# Remodelling a nanobody against a PPPDE domain protein

The target was a PPPDE domain-containing protein from Zooxanthella nutricula: MNHWSVRPSGRRERTATRAPPLPAGCPRRAGQRLATGRSLAAWRKRLAVQGSPNLAHVRVAATPIGPSLPGLQAYHTSVLINDKEYAFGGRGILRSAGPQSHLLESDGLCRTALLDFGMTDVSLTDFERQMAPIFRKGTYDVLRKNCNSFTSCAVFLLTGQQLDTSYSYVESLGCWLDSLGLVRVLSGGKYVPNERAEDFDKDRVVRQLRRPSSLGATSSDGTPTRGCWG

The starting binder was a 119-residue nanobody: QVQLVESGGGLVQAGGSLRLSCAASGYTSSTISMGWYRQAPGKERELVAGIDWLRGTTYYADSVKGRFTISRDNAKNTVYLQMNSLKPEDTAVYYCAARSFLDLSGLYWGQGTQVTVSS

Computed backbone of the complex, before any changes:
């Protein structure tokens, strides 16, 4: 057995492969075709989880957005913890049942890829407590602190893994061009950097996030209190 | 912020037609898709029809294919839903939805317009 878990809950604890999202339309990829039926109900059936005490299934929904350009594909991503979706935008962290933030662009979810990141023992309470102070309403910046920044930090907190950088390549290139002032000029002034996102540094955030199962500290009454940052 | 205003709902007999309109205002230059959802009492909100602003592609739920048509007027930032051959099962509150490139986490929603199809 290589690095796959052999627990009774199966092998799905291993990191999902980083298969890219399917192109525009409904490509006929075997597993993705079945998973992306033409309805939210079909997606919920795919998202159903087998019960496992203290463990939740971590997946990422990824949808290509905008034009399909070789090497320059923008994406929307969100994290799924069991059947609950968490996504970050201008209105802060949004929570929904299933991948509802993807519905409108995904042609009934058929263009939305589902990436498996395995299981987490991080509670939803700890997850929300650590993420909320970082990803506050009004701090969104499409280049510097966006849905993909959130999803990457979320997957790291939950599983210790990293989202493939291909999902954020377009905004990384945009950040570099904006450091030269080019995005503001080329957009005719439509892109205005959000000052409230200027101090965001994904690598620093990842270093500050704590996975509670790896830390051993207690409060003054003996209750563990580590695992919350912010 | 993007603001959405629906109009065109009402009461119609089965087999009849209605045309819904959704006008977008605010920061509409960043809008990348628009569409229609509906929610009947006691049911979940479902996507009925959508249009990708950039690709011009359309989506329809299976229950409305052939009867409903989504279209757009780029000059007015308006999306239309032409609903033909209406059935009592189409009775719902219809919501306009839009996605902005500057806020990819969720949709902007209108307040909804009631469509009631009597037999």
């Amino acid at each position: 057995m290589n690095h796959w878990s052999v627990r009774p809950s199966g092998r799905r604890e291993r990191t999902a492969t980083r298969a890219p999202p399917l192109p525009a339309g409904c490509p006929r990829r075997a597993g993705q075709r079945l998973a992306t039926g033409r309805s939210l109900a079909a997606w919920r059936k795919r998202l159903a989880v087998q019960g496992s005490p203290n463990l939740a299934h971590v997946r990422v929904a990824a949808t290509p957005i905008g034009p399909s350009l070789p090497g320059l594909q923008a994406y929307h991503t969100s994290v799924l913890i069991n059947d609950k979706e968490y996504a970050f935008g201008g209105r802060g962290i949004l929570r929904s049942a299933g991948p509802q933030s993807h519905l409108l662009e995904s042609d009934g979810l058929c263009r939305t890829a589902l990436l498996d990141f395995g299981m987490t023992d991080v509670s939803l309470t700890d997850f929300e407590r650590q993420m909320a102070p970082i990803f506050r309403k009004g701090t969104y910046d499409v280049l510097r602190k966006n849905c993909n920044s959130f999803t990457s930090c979320a997957v790291f907190l939950l599983t210790g893994q990293q989202l493939d950088t291909s999902y954020s390549y377009v905004e990384s290139l945009g950040c570099w061009l904006d450091s030269l002032g080019l995005v503001r000029v080329l957009s005719g002034g439509k892109y205005v950097p959000n000052e409230r996102a200027e101090d965001f540094d994904k690598d620093r955030v990842v270093r500050q996030l704590r996975r509670p199962s790896s830390l051993g500290a207690t409060s003054s009454d003996g209750t563990p209190t580590r695992g919350c940052w912010g | 912020q993007v603001q959405l205003v629906e109009s065109g709902g009402g009461l119609v007999q089965a087999g009849g037609s209605l045309r819904l309109s959704c006008a977008a205002s605010g920061y509409t230059s960043s809008t990348i898709s628009m569409g229609w959802y509906r929610q009947a009492p006691g049911k979940e909100r479902e996507l009925v029809a959508g249009i990708d602003w950039l690709r011009g592609t359309t989506y329809y739920a299976d229950s409305v294919k052939g009867r409903f048509t989504i279209s757009r007027d780029n000059a007015k930032n308006t999306v239309y839903l032409q609903m033909n051959s209406l059935k009592p099962e189409d009775t719902a509150v219809y919501y306009c939805a839009a996605r902005s490139f500057l806020d990819l986490s969720g949709l902007y929603w209108g307040q909804g317009t009631q469509v009631t199809v009597s037999s």

Numbering runs sequentially along each chain, without an antibody scheme. All structures and outcomes here were computed, and none came from an assay.

The site combined hydrophobic side chains with exposed backbone. The binder's CDR3 lay across target I65, H76 and F88 to G90. Binder Y37, L47 and L107 covered target L103 and L104, while binder S33 and R99 converged on target E105. A script chose the mutations, applying each set to the best design so far, the baseline.

## Trial 1

Following G35→L/F101→Y/D103→E, the nanobody was predicted to bind far less tightly. Binder D103 had rested on target G89 and hydrogen-bonded to the G90 backbone, whereas binder G35 and F101 only grazed the target. Glutamate keeps the charge, but its extra methylene may have spoiled that bond's geometry. The variant had no reliable pose in which to check.

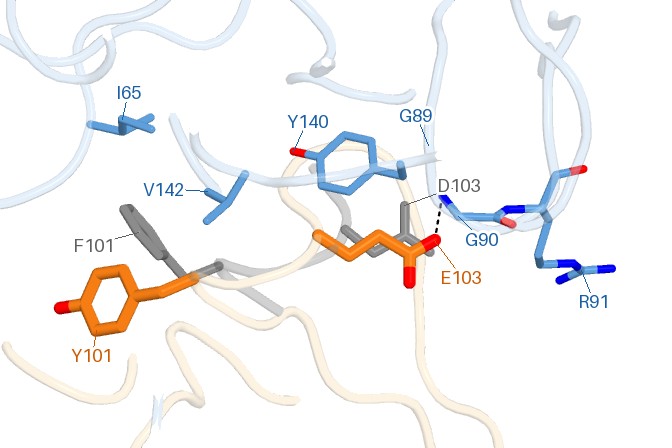
Binder D103→E and F101→Y near target G89, G90 and V142, with old side chains gray, new ones orange and target residues blue. These views use one predicted model apiece and draw its polar contacts as dashes; only those that persist from model to model count as bonds in the text.

## Trial 2

Relative to the baseline, R99→Y/D103→G/L107→V made a much poorer predicted binder. Binder R99 had formed a salt bridge with target E105 and a hydrogen bond to the S101 backbone, and binder L107 had leaned on target L104. With D103 also gone, three contacting side chains changed at once, and no convincing complex emerged.

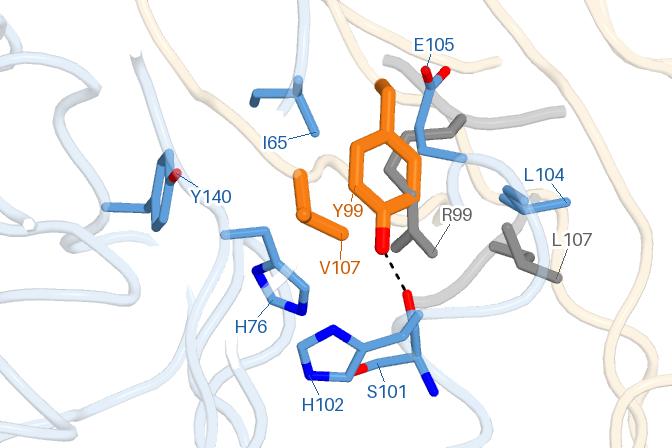
Binder R99→Y and L107→V beside target S101, L104 and E105.

## Trial 3

The complex with the F101→E/L104→F/G106→F variant was modelled as less tight than the baseline. Binder L104 had sat against target I65, while binder G106 just brushed target L94 and S101. Two new rings may have crowded the loop, although the variant's placement was too uncertain to tell.

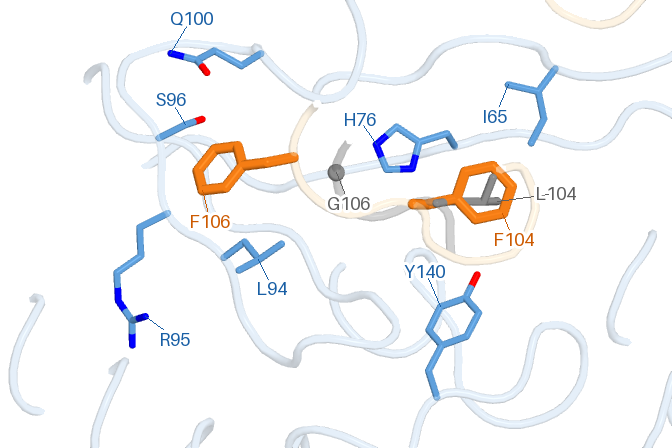
Binder L104→F and G106→F near target I65, H76 and L94.

## Trial 4

The G106→R/Y108→R mutations reduced predicted affinity. Neither original residue had made much contact, with binder Y108 only skimming target R91. Two added positive charges near that arginine could have been repelled, but no dependable pose was available to show it.

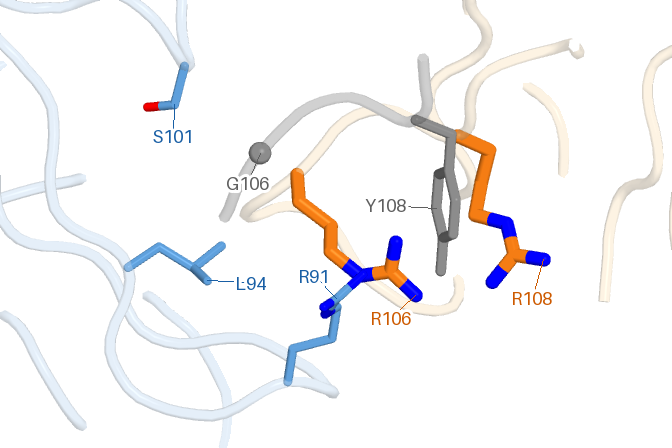
Binder G106→R and Y108→R with target R91, L94 and S101.

## Trial 5

With L104→P/G106→N, the nanobody was expected to bind far more tightly, and it became the baseline. Binder position 104 lost its backbone hydrogen bond to target H76, but the proline ring lay against both I65 and H76. Binder N106 reached target R91. Elsewhere, binder I32, L54 and F101 gained contacts with target I65, P67 and A74, respectively. Proline restricts the backbone and may have held CDR3 in a shape that seated the neighbouring loops, though its contribution could not be separated from the asparagine's.

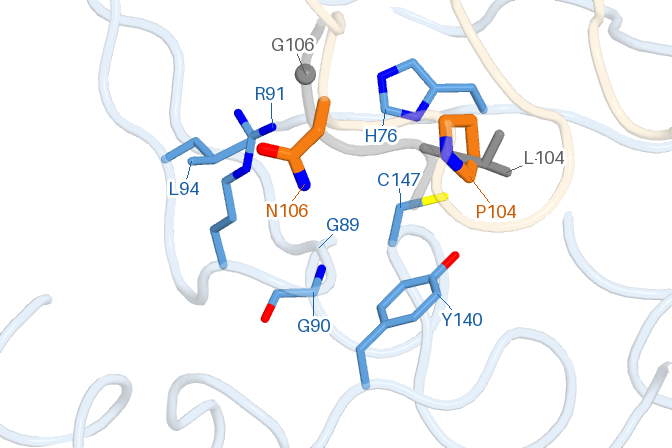
Binder L104→P and G106→N among target H76, G89, R91 and Y140.

## Trial 6

Against this new baseline, D52→L/T57→D/P104→A gave a poorer predicted binder. Binder D52 exchanged its salt bridge with target R111 for a leucine contact with target E105, and binder D57 found no lasting partner. Binder A104 made a backbone hydrogen bond to target Y140 but lacked proline's packing against I65 and H76. Binder Y59 and F101 also lost contacts, so the losses probably outweighed the gains.

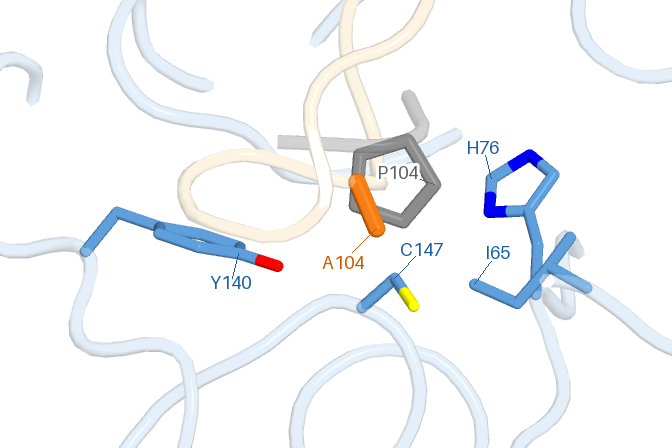
Binder P104→A beside target I65, H76 and Y140.

## Trial 7

The G35→I/R99→N/L107→E variant formed a much weaker predicted complex than the baseline. It could not be placed with confidence. Swapping binder R99 for a neutral residue and L107 for an acid plausibly suited neither target E105 nor the hydrophobic L104 beside it. Bulk at binder position 35 may also have interfered.

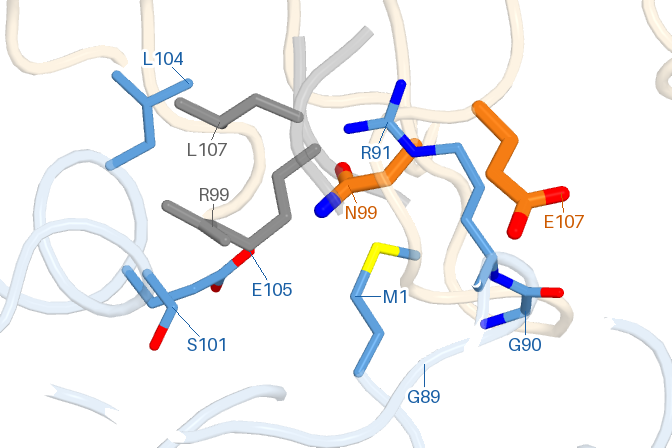
Binder R99→N and L107→E near target R91, L104 and E105.

## Trial 8

The Y59→H/P104→T/L107→E mutations lowered computed affinity. Binder H59 hydrogen-bonded to the target L104 backbone, and binder T104 kept the contacts with target I65 and H76 while adding a hydrogen bond to the latter. However, binder E107 scarcely reached target L104, where leucine had packed. The pose shifted, and binder L102 lost its backbone bond to target Y140. The new hydrogen bonds apparently did not make up for the altered fit.

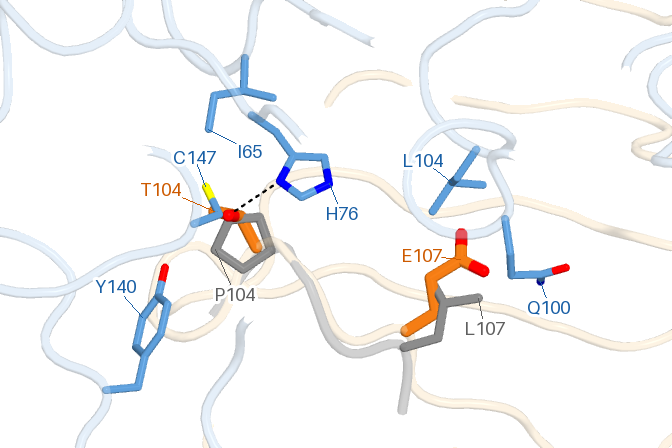
Binder P104→T and L107→E with target I65, H76, Q100 and L104.

## Trial 9

After I32→T/D103→H, binding was predicted to be far weaker. Binder I32 had touched target I65, and binder D103 had fitted against target G89 and Y140 while bonding to the G90 backbone. Threonine offers less hydrophobic surface and histidine is a poor mimic of aspartate, but without a trustworthy pose either could have been responsible.

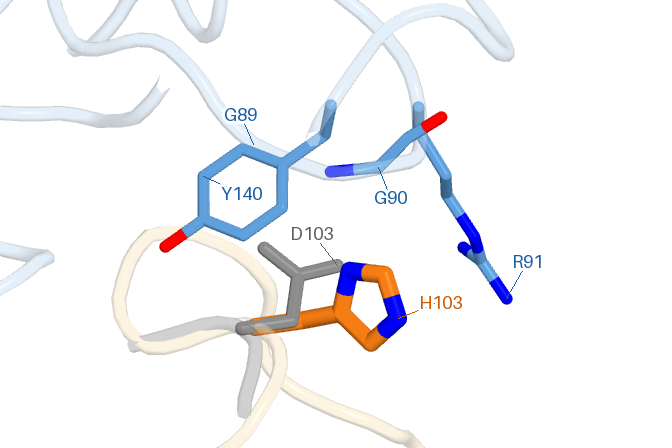
Binder D103→H beside target G89, G90 and Y140.

## Trial 10

Relative to the baseline, Y59→K/R99→Q made a roughly equivalent predicted binder and was not kept. Binder K59 traded tyrosine's contact with target G108 for one with S106 and a hydrogen bond to the L104 backbone. Binder Q99 retained the bond to target S101 but lost the salt bridge with E105. That bridge therefore looked dispensable, unless the lysine had compensated.

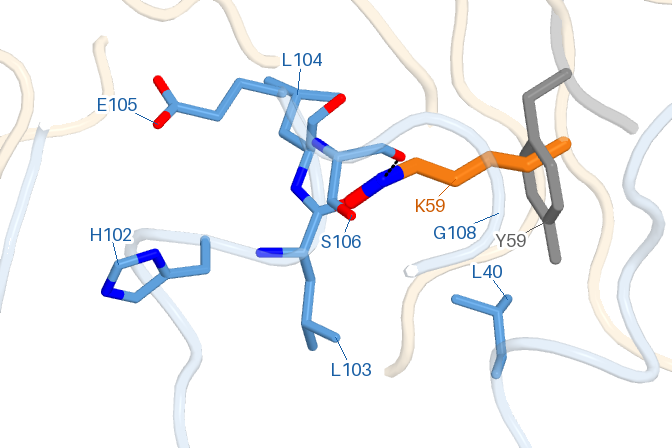
Binder Y59→K near target L104, S106 and G108.

## Trial 11

The complex with G35→W/D52→G/D103→T was computed to be far less tight than the baseline. The mutations removed the binder aspartates that had engaged target R111 and G90, and put a large ring where glycine had lain near target L104. No pose was reliable enough to distinguish lost bonds from crowding.

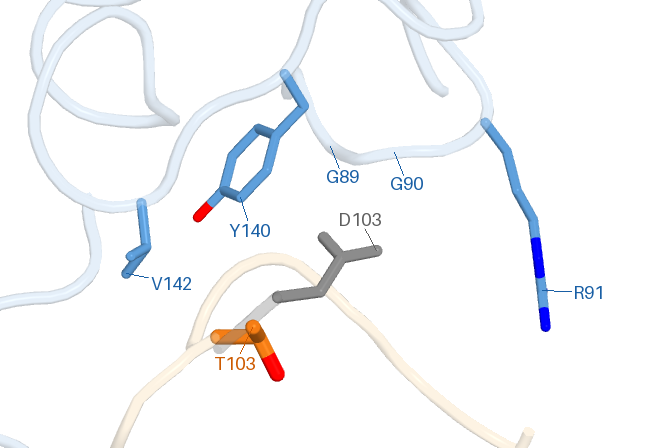
Binder D103→T, laid onto the earlier design's pose, near target G89, G90 and Y140.

## Trial 12

The D52→N/L54→N/R99→I mutations enhanced predicted affinity and were carried forward. Binder positions 52 and 99 both gave up salt bridges. Instead, N52 hydrogen-bonded to target E105, and I99 nestled against target L104 and E105. Binder N54 kept leucine's contacts with target G66 and P67 and added a bond to the G66 backbone, while binder T57 gained one to target D107. Exposed salt bridges often yield little net energy, so packing plus neutral hydrogen bonds may have been the better bargain.

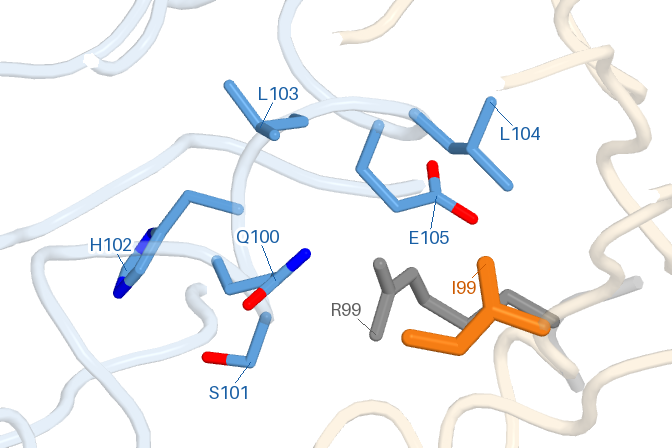
Binder R99→I beside target S101, L104 and E105.

## Trial 13

Following R55→K/D103→E/S105→R, the nanobody was expected to bind less tightly. Binder K55 lost arginine's salt bridge with target D107, and binder E103 held none of aspartate's contacts. Binder R105 reached target H76, Y140 and C147 and paired with E105, but binder S33 and N52 lost their hydrogen bonds to that same glutamate. The new bridge seemed to come at the expense of an existing network.

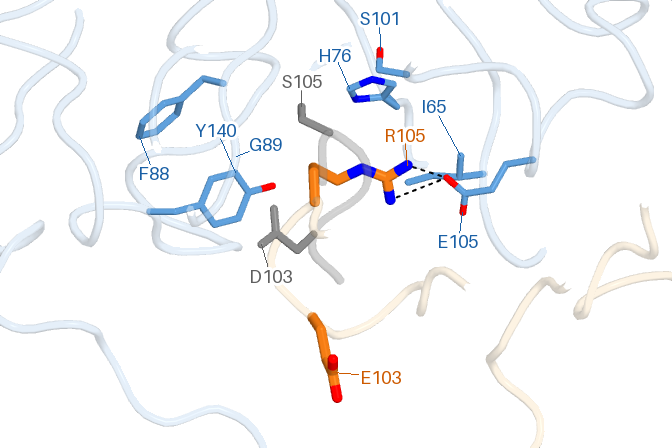
Binder S105→R and D103→E among target H76, G89, E105 and Y140.

## Trial 14

Compared with the baseline, T31→I/F101→I/S105→A made a better predicted binder and was kept. The local contacts did not explain this. Binder position 31 still had no steady partner, I101 and A105 touched the target more lightly than their predecessors, and hydrogen bonds to target F88, G66 and R91 disappeared. The benefit may have come through CDR1, where binder Y27 now met target K190 and binder I32 met target I65 and E105.

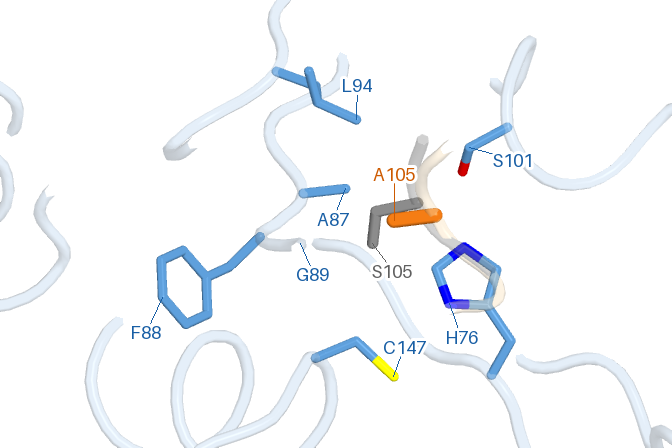
Binder S105→A near target H76, A87 and F88.

## The final design and what the target favored

The trial 14 design was the best overall, with a confidently modelled interface and far better predicted binding than the start: QVQLVESGGGLVQAGGSLRLSCAASGYTSSIISMGWYRQAPGKERELVAGINWNRGTTYYADSVKGRFTISRDNAKNTVYLQMNSLKPEDTAVYYCAAISILDPANLYWGQGTQVTVSS

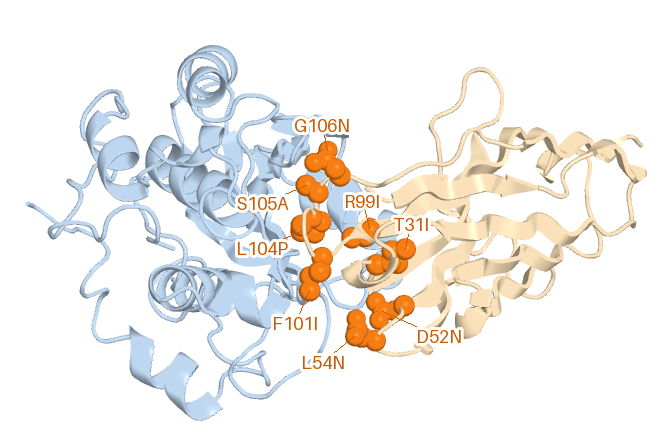
The whole final complex, with the target pale blue, the binder pale orange and side chains that differ from the start as orange spheres.

Because mutations always came in groups, preferences at single positions remain inferences. In CDR3, the predictions favored aspartate at binder 103 against target G89, G90 and Y140, and proline at binder 104 against target I65 and H76. A small residue at binder 105 and asparagine at 106, beside target R91, completed that stretch.

Around target L103 and L104, they favored aliphatic side chains, supplied by binder L47 and I99, along with keeping binder L107. Target E105 was well served by neutral hydrogen-bond donors at binder 33 and 52, and target D107 by binder R55 and T57. Binder I32 and N54 covered the target loop from I65 to P67.

The predictions argued against replacing binder D103, even with glutamate, and against enlarging G35, putting bulky residues at 105 or 106, or making 107 acidic. Every combination containing one of those changes fared worse. Overall, they favored a compact CDR3 and close packing across the loops over added charge or bulk.